# Reshaping a nanobody interface on a bacterial C_GCAxxG_C_C family protein

The target is a bacterial protein of the C_GCAxxG_C_C family, and the sequence shown may be one domain of a longer chain. The binder is a nanobody, a single antibody domain that reaches its target through three loops, CDR1 to CDR3. Every structure and outcome here is computed, not measured, and the predicted effects on binding may be wrong.

Target sequence: MQNPKIQAAFKKAFTLYEGKETPHRSCGICLAETFNLETKPYQSLRKGGITGEGQCGAIKAGELVLGEIFGDPSPTGKVTQKLQKAILRFNELYKQELDFGNSESIICNSLTGQFAEFHSTERHSFCTNLASGVAKIIAQILDEFGEDFEIKPIK

Starting nanobody: QVQLVESGGGVVQTGDSLMLSCTVSGHDLKYYSAGWFRQTPRKQREFVAAIRNYDGKTIYGNSVKGRFTVSRDNAKNMVYLRMNSLKPEDTAVYFCAVHFGGLKHPGDPEYYDYWGQGTQVTVSS

Residues are counted sequentially along each chain, not by an antibody numbering scheme.

The site on the target combines helices with a short loop. Phe10, Phe14 and Phe126 offer aromatic surface. Lys11 and Lys136 bring positive charge, while Glu18, Glu97 and Asp99 bring negative charge. Asp99 lies in the loop that runs from Leu98 to Gly101.

In the starting model, CDR1 of the binder uses Tyr31 against Phe10, Lys11 and Phe14, and Lys30 in a salt bridge with Glu18. CDR2 places Arg52, Asn53 and Tyr54 around Asp99 and Asn129. The long CDR3 covers the rest, with Phe100 against Gln7, Phe10, Lys11 and Lys136, and Asp113 in a salt bridge with Lys136. This is the first working design. Each mutant below is compared with the working design of its moment, and replaces it only if it ranks higher.

## 1. Tyrosine 54 to histidine

The first mutant changes tyrosine 54, in CDR2, to histidine. Predicted binding is far weaker, so the working design stays as it is. Tyr54 hydrogen-bonds to the target's Asp99 and lies against Asp99, Ser125, Phe126 and Asn129. With histidine, the model no longer places the complex with confidence, so no new contacts can be read. Histidine is also aromatic but smaller, and probably cannot cover the same surface.

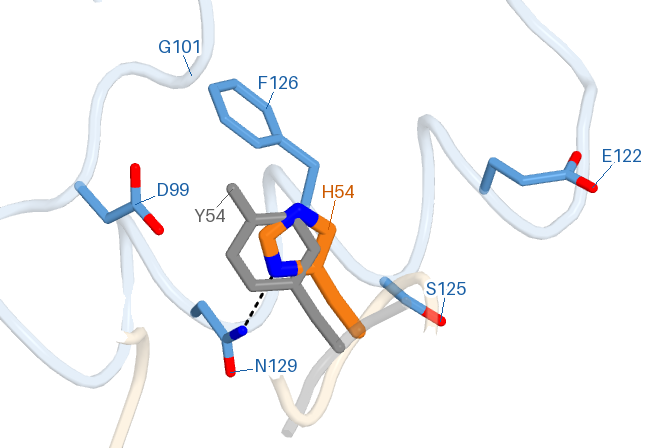
Tyrosine 54 to histidine, with target residues Asp99, Ser125, Phe126 and Asn129 among those drawn; the old side chain is gray, the new one orange and the target's residues blue. In every panel, a dashed line is a polar contact in that particular model; only those that persist from model to model count as bonds in the text.

## 2. Arginine 52 to phenylalanine

This mutation replaces arginine 52, also in CDR2, with phenylalanine. The mutant ranks far lower and is not kept. Arg52 forms a salt bridge with the target's Asp99. The modelled position of the phenylalanine mutant is too uncertain to interpret. A likely reason for the drop is charge: phenylalanine has none to offer the acidic Asp99.

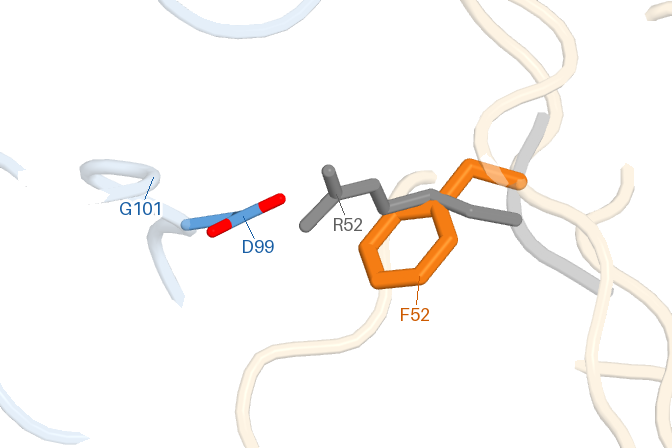
Arginine 52 to phenylalanine, shown with target residues Asp99 and Gly101.

## 3. Tyrosine 31 to threonine, with asparagine 53 to phenylalanine

Two mutations arrive together: tyrosine 31 in CDR1 becomes threonine, and asparagine 53 in CDR2 becomes phenylalanine. The pair is computed to be strongly unfavorable, and the working design is unchanged. Tyr31 rests on the target's Phe10, Lys11 and Phe14, while Asn53 hydrogen-bonds to Asn129. Neither replacement has a reliable modelled placement. Threonine is small and not aromatic, and phenylalanine's side chain cannot hydrogen-bond, so either change could plausibly hurt. The pair cannot say which one does.

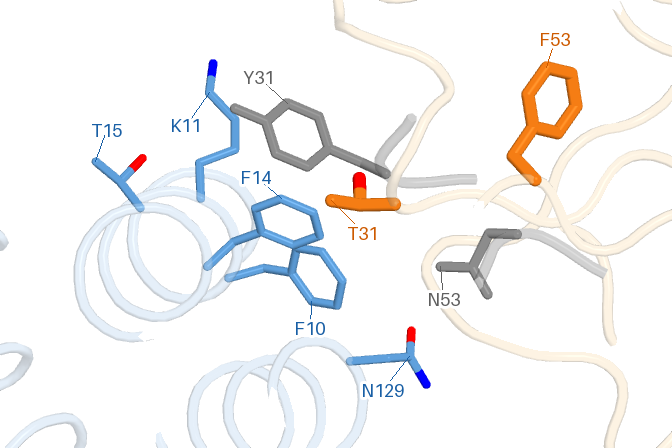
Tyrosine 31 to threonine and asparagine 53 to phenylalanine, laid onto the earlier design's pose, with target residues Phe10, Lys11, Phe14, Thr15 and Asn129.

## 4. Phenylalanine 100 to aspartate

Here phenylalanine 100, in CDR3, becomes aspartate. Predicted affinity falls steeply, and the mutant is dropped. Phe100 spreads over the target's Gln7, Phe10, Lys11 and Lys136, and its backbone also hydrogen-bonds to Lys136. The aspartate version gives no trustworthy arrangement. With two lysines nearby, an acid might look attractive, but it is smaller and has no aromatic surface, and its charge apparently does not make up for that.

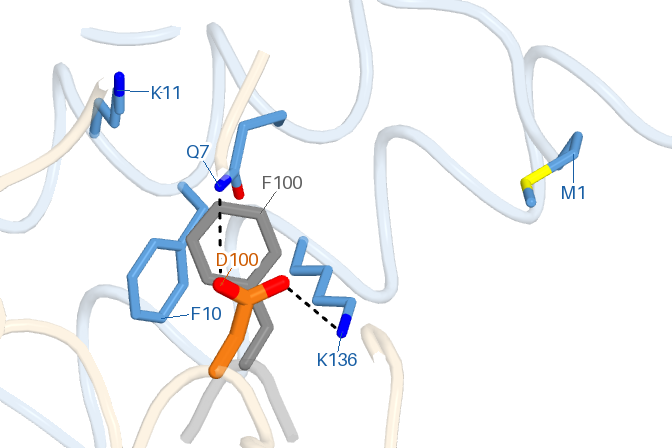
Phenylalanine 100 to aspartate, with target residues Met1, Gln7, Phe10, Lys11 and Lys136.

## 5. Leucine 103 to asparagine

The mutation takes leucine 103, in CDR3, to asparagine. It is predicted to be very harmful, and the working design stands. The one listed contact of Leu103 is a hydrogen bond from its backbone to the target's Asp99. Any residue has a backbone that could in principle do this, yet the asparagine mutant loses its well-defined pose. The contacts do not show why the side chain matters so much.

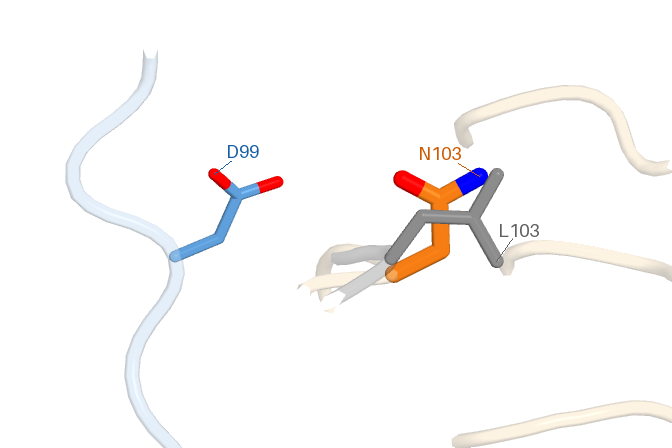
Leucine 103 to asparagine, shown with target residue Asp99.

## 6. Histidine 105 to arginine

Histidine 105, in CDR3, is changed to arginine. The mutant ranks higher and becomes the working design. His105 uses its side chain to hydrogen-bond to the backbone of the target's Gln96. Arg105 keeps that bond and adds a salt bridge with Glu97. Elsewhere, the binder's Tyr111 now hydrogen-bonds to the backbone of Glu97 and rests against it, while Gly102 gives up a backbone hydrogen bond to Asn129. The likeliest benefit is the firm positive charge beside an acidic residue.

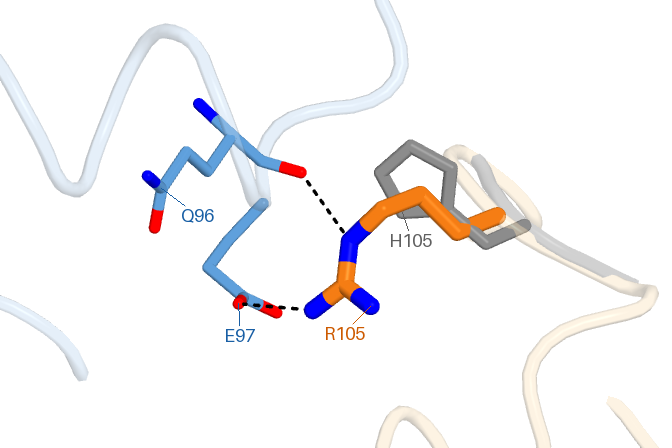
Histidine 105 to arginine, shown with target residues Gln96 and Glu97.

## 7. Asparagine 53 to glutamine, with tyrosine 54 to arginine

Two neighbors in CDR2 change at once: asparagine 53 to glutamine and tyrosine 54 to arginine. The double mutant ranks far below the working design and is set aside. Before the change, Asn53 hydrogen-bonds to the target's Asn129, and Tyr54 contacts Asp99, Ser125, Phe126 and Asn129. Afterward, neither residue can be located with confidence. Arginine could suit Asp99 by charge, but it lacks the aromatic ring that tyrosine sets against Phe126. How much glutamine contributes is unknown.

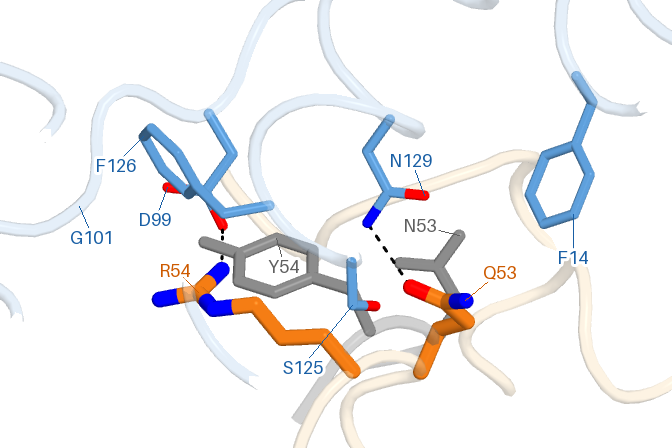
Asparagine 53 to glutamine and tyrosine 54 to arginine, with target residues Phe14, Asp99, Gly101, Ser125, Phe126 and Asn129.

## 8. Asparagine 53 to aspartate

Asparagine 53 now changes alone, to aspartate. The mutation is computed to be highly unfavorable and goes no further. This time the contacts are visible: Asp53 still hydrogen-bonds to the target's Asn129, and the binder's Tyr114 gains contact with Met1. However, neighboring Tyr54 loses both its hydrogen bond to Asp99 and its packing there. One possible reason is that a new negative charge is unwelcome so close to the acidic Asp99.

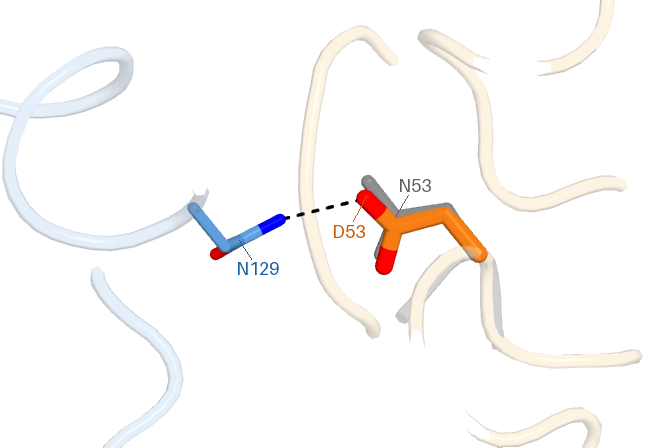
Asparagine 53 to aspartate, shown with target residue Asn129.

## 9. Histidine 99 to glycine

At histidine 99, in CDR3, the mutation is to glycine. Predicted binding becomes much weaker, and the working design carries on unchanged. His99 makes only slight contact with the target's Glu97 and Lys136, and the glycine mutant has no dependable pose. Such thin contacts do not account for so large a loss. Glycine's extra flexibility may unsettle the loop, though that is a guess.

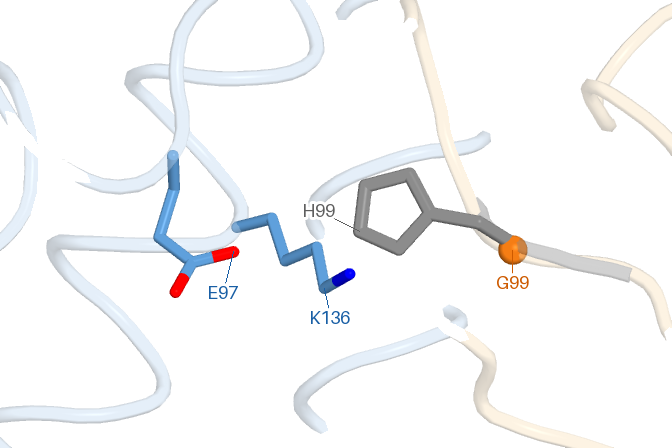
Histidine 99 to glycine, laid onto the earlier design's pose, with target residues Glu97 and Lys136.

## 10. Leucine 103 to tyrosine

Leucine 103 is tested again, now as tyrosine. The mutant ranks far lower and is not adopted. As before, the listed contact is the backbone hydrogen bond to the target's Asp99, and the model is unsure where the mutant sits. Asparagine is polar and tyrosine is bulky, so leucine's mix of moderate size and greasy character may be what fits, but the contacts do not prove it.

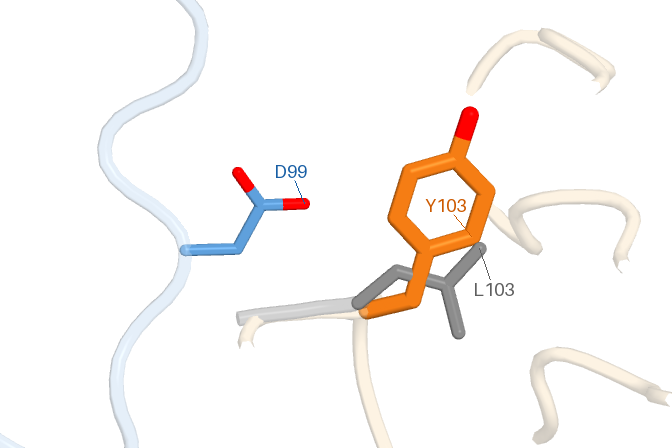
Leucine 103 to tyrosine, shown with target residue Asp99.

## 11. Arginine 52 to leucine

Arginine 52 becomes leucine. This too is predicted to be severely harmful, and the working design remains. Arg52 both touches the target's Asp99 and forms a salt bridge with it, whereas the leucine mutant yields no clear placement. Leucine and the earlier phenylalanine differ in shape but share a lack of charge, which fits the idea that Asp99 needs a positive partner.

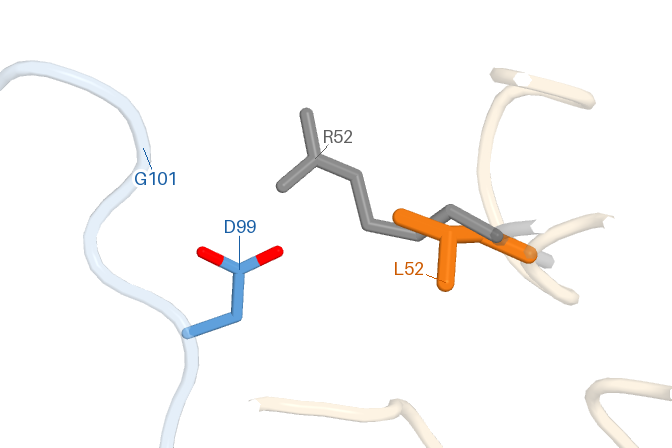
Arginine 52 to leucine, shown with target residues Asp99 and Gly101.

## 12. Histidine 99 to arginine

Histidine 99 returns, this time changed to arginine. Predicted affinity rises, and the mutant becomes the working design. Where His99 has only marginal contact, Arg99 forms a salt bridge with the target's Glu97. There are costs: Arg99 sits near the like-charged Lys136, and the binder's Phe100 loses its backbone hydrogen bond to that lysine. The attraction to Glu97 seems to outweigh them.

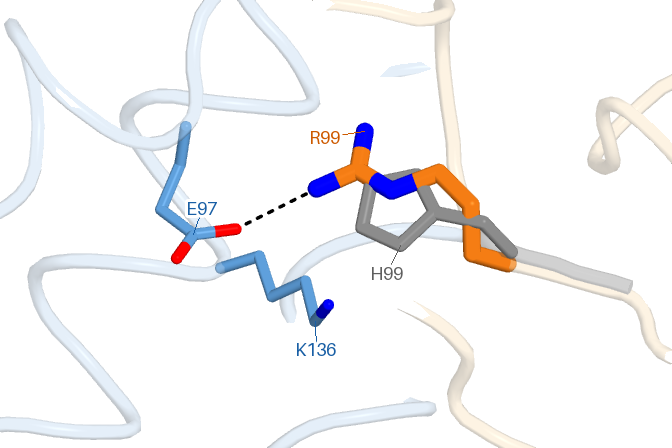
Histidine 99 to arginine, shown with target residues Glu97 and Lys136.

## 13. Asparagine 53 to phenylalanine, with tyrosine 111 to phenylalanine

This mutant pairs asparagine 53 to phenylalanine with tyrosine 111, in CDR3, to phenylalanine. It ranks far lower, so neither mutation is carried forward. Asn53 hydrogen-bonds to the target's Asn129, and Tyr111 to the backbone of Glu97. Neither new residue is placed reliably. Phenylalanine's side chain can make neither bond, which may explain the fall, but the two effects cannot be separated.

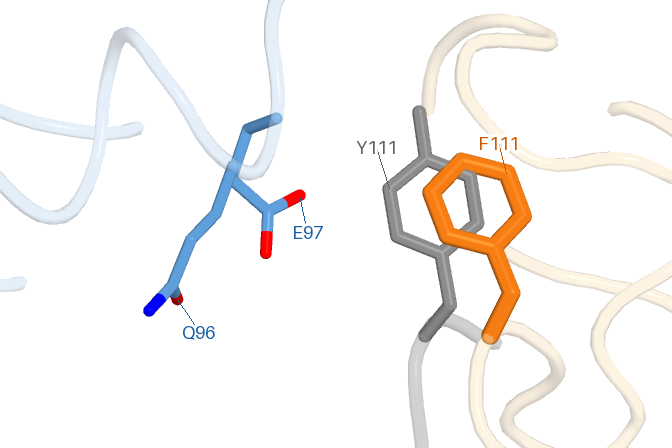
Tyrosine 111 to phenylalanine, shown with target residues Gln96 and Glu97.

## 14. Glycine 102 to asparagine

Glycine 102, in CDR3, is changed to asparagine. Predicted binding is far weaker, and the working design holds its place. Gly102 only grazes the target's Asp99 and Asn129, and the asparagine mutant settles into no convincing pose. A side chain may simply be too large for this close approach.

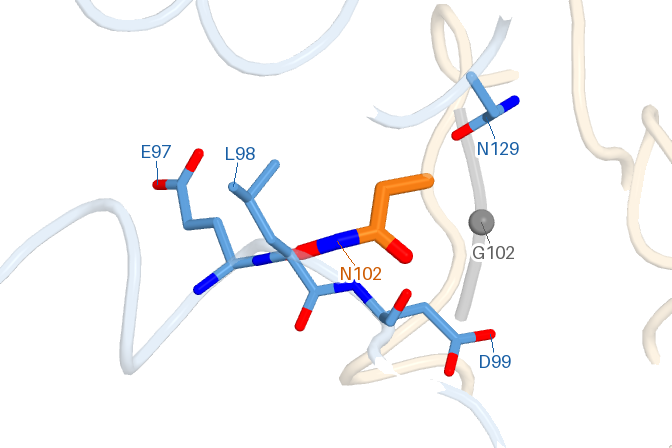
Glycine 102 to asparagine, shown with target residues Glu97, Leu98, Asp99 and Asn129.

## 15. Tyrosine 32 to leucine, with aspartate 113 to glutamate

Tyrosine 32 in CDR1 becomes leucine, and aspartate 113 in CDR3 becomes glutamate. Together they are predicted to be helpful, and both enter the working design. Residue 32 has no steady target contact before or after. Glu113 keeps the salt bridge with the target's Lys136 but loses a hydrogen bond to Gln2, while Phe100 regains its backbone hydrogen bond to Lys136. Glutamate preserves the useful negative charge, but which mutation brings the gain remains open.

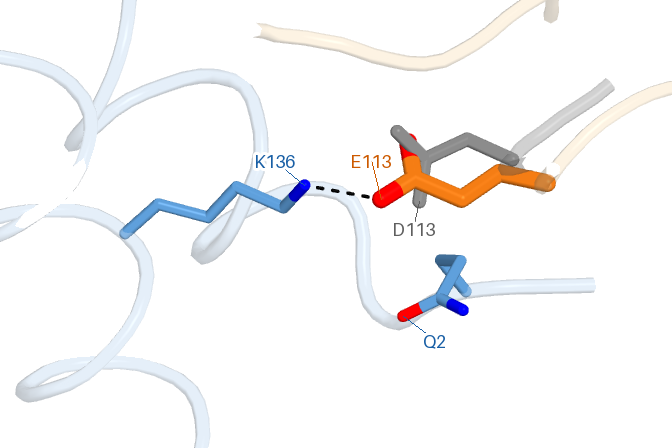
Aspartate 113 to glutamate, shown with target residues Gln2 and Lys136.

## 16. Glycine 102 to alanine

Glycine 102 is changed once more, to alanine. The mutant ranks lower, though not drastically so, and is not kept. Ala102 now rests against the target's Asp99, but the binder's Tyr54 loses its own packing there. Even a small side chain may crowd this spot.

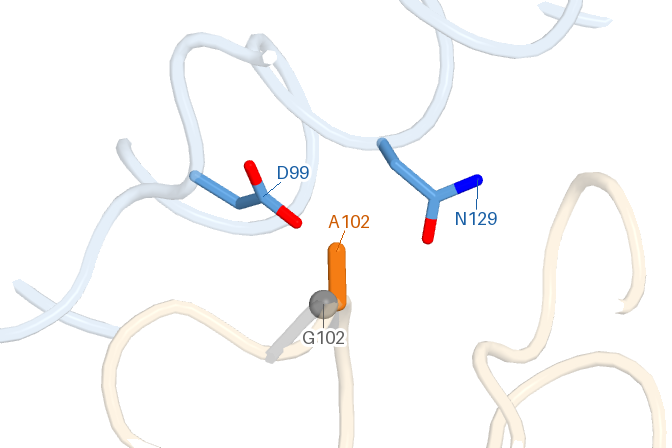
Glycine 102 to alanine, shown with target residues Asp99 and Asn129.

## The final design

The best design carries four mutations: tyrosine 32 to leucine, histidine 99 to arginine, histidine 105 to arginine and aspartate 113 to glutamate. It ranks far above the starting nanobody, and its interface is modelled with confidence.

Final nanobody: QVQLVESGGGVVQTGDSLMLSCTVSGHDLKYLSAGWFRQTPRKQREFVAAIRNYDGKTIYGNSVKGRFTVSRDNAKNMVYLRMNSLKPEDTAVYFCAVRFGGLKRPGDPEYYEYWGQGTQVTVSS

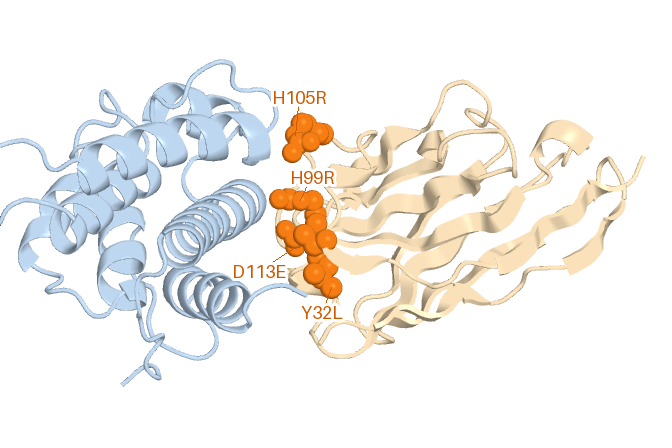
The whole final complex, with the target in pale blue, the binder in pale orange and the side chains that differ from the start as orange spheres.

## What this target wants from a binder

The predictions favor matching charge on both sides of the site. Around the target's Glu97, arginine at binder positions 99 and 105 helps each time it is tested. Asp99 appears to need arginine at position 52, since two uncharged replacements both fail badly. Lys136 is served by an acid at position 113. Glutamate is acceptable there, though its own benefit is unproven.

Aromatic surface matters too. Tyrosine suits position 54, where neither histidine nor, in a double mutant, arginine holds up. Phenylalanine suits position 100, where aspartate fails. Tyrosines 31 and 111 look worth keeping, but they are tested only alongside changes at position 53.

At position 53, asparagine is the safest choice. Aspartate fails alone even with its hydrogen bond intact, and the other replacements fail only in company. Position 102 favors glycine, and position 103 favors leucine for reasons the contacts leave unclear.

What to avoid, then, is removing the charge that faces Asp99, adding an acid at position 53 or 100, and putting a side chain at position 102. A residue with few contacts is not automatically free to change: position 99 responds strongly to glycine and well to arginine.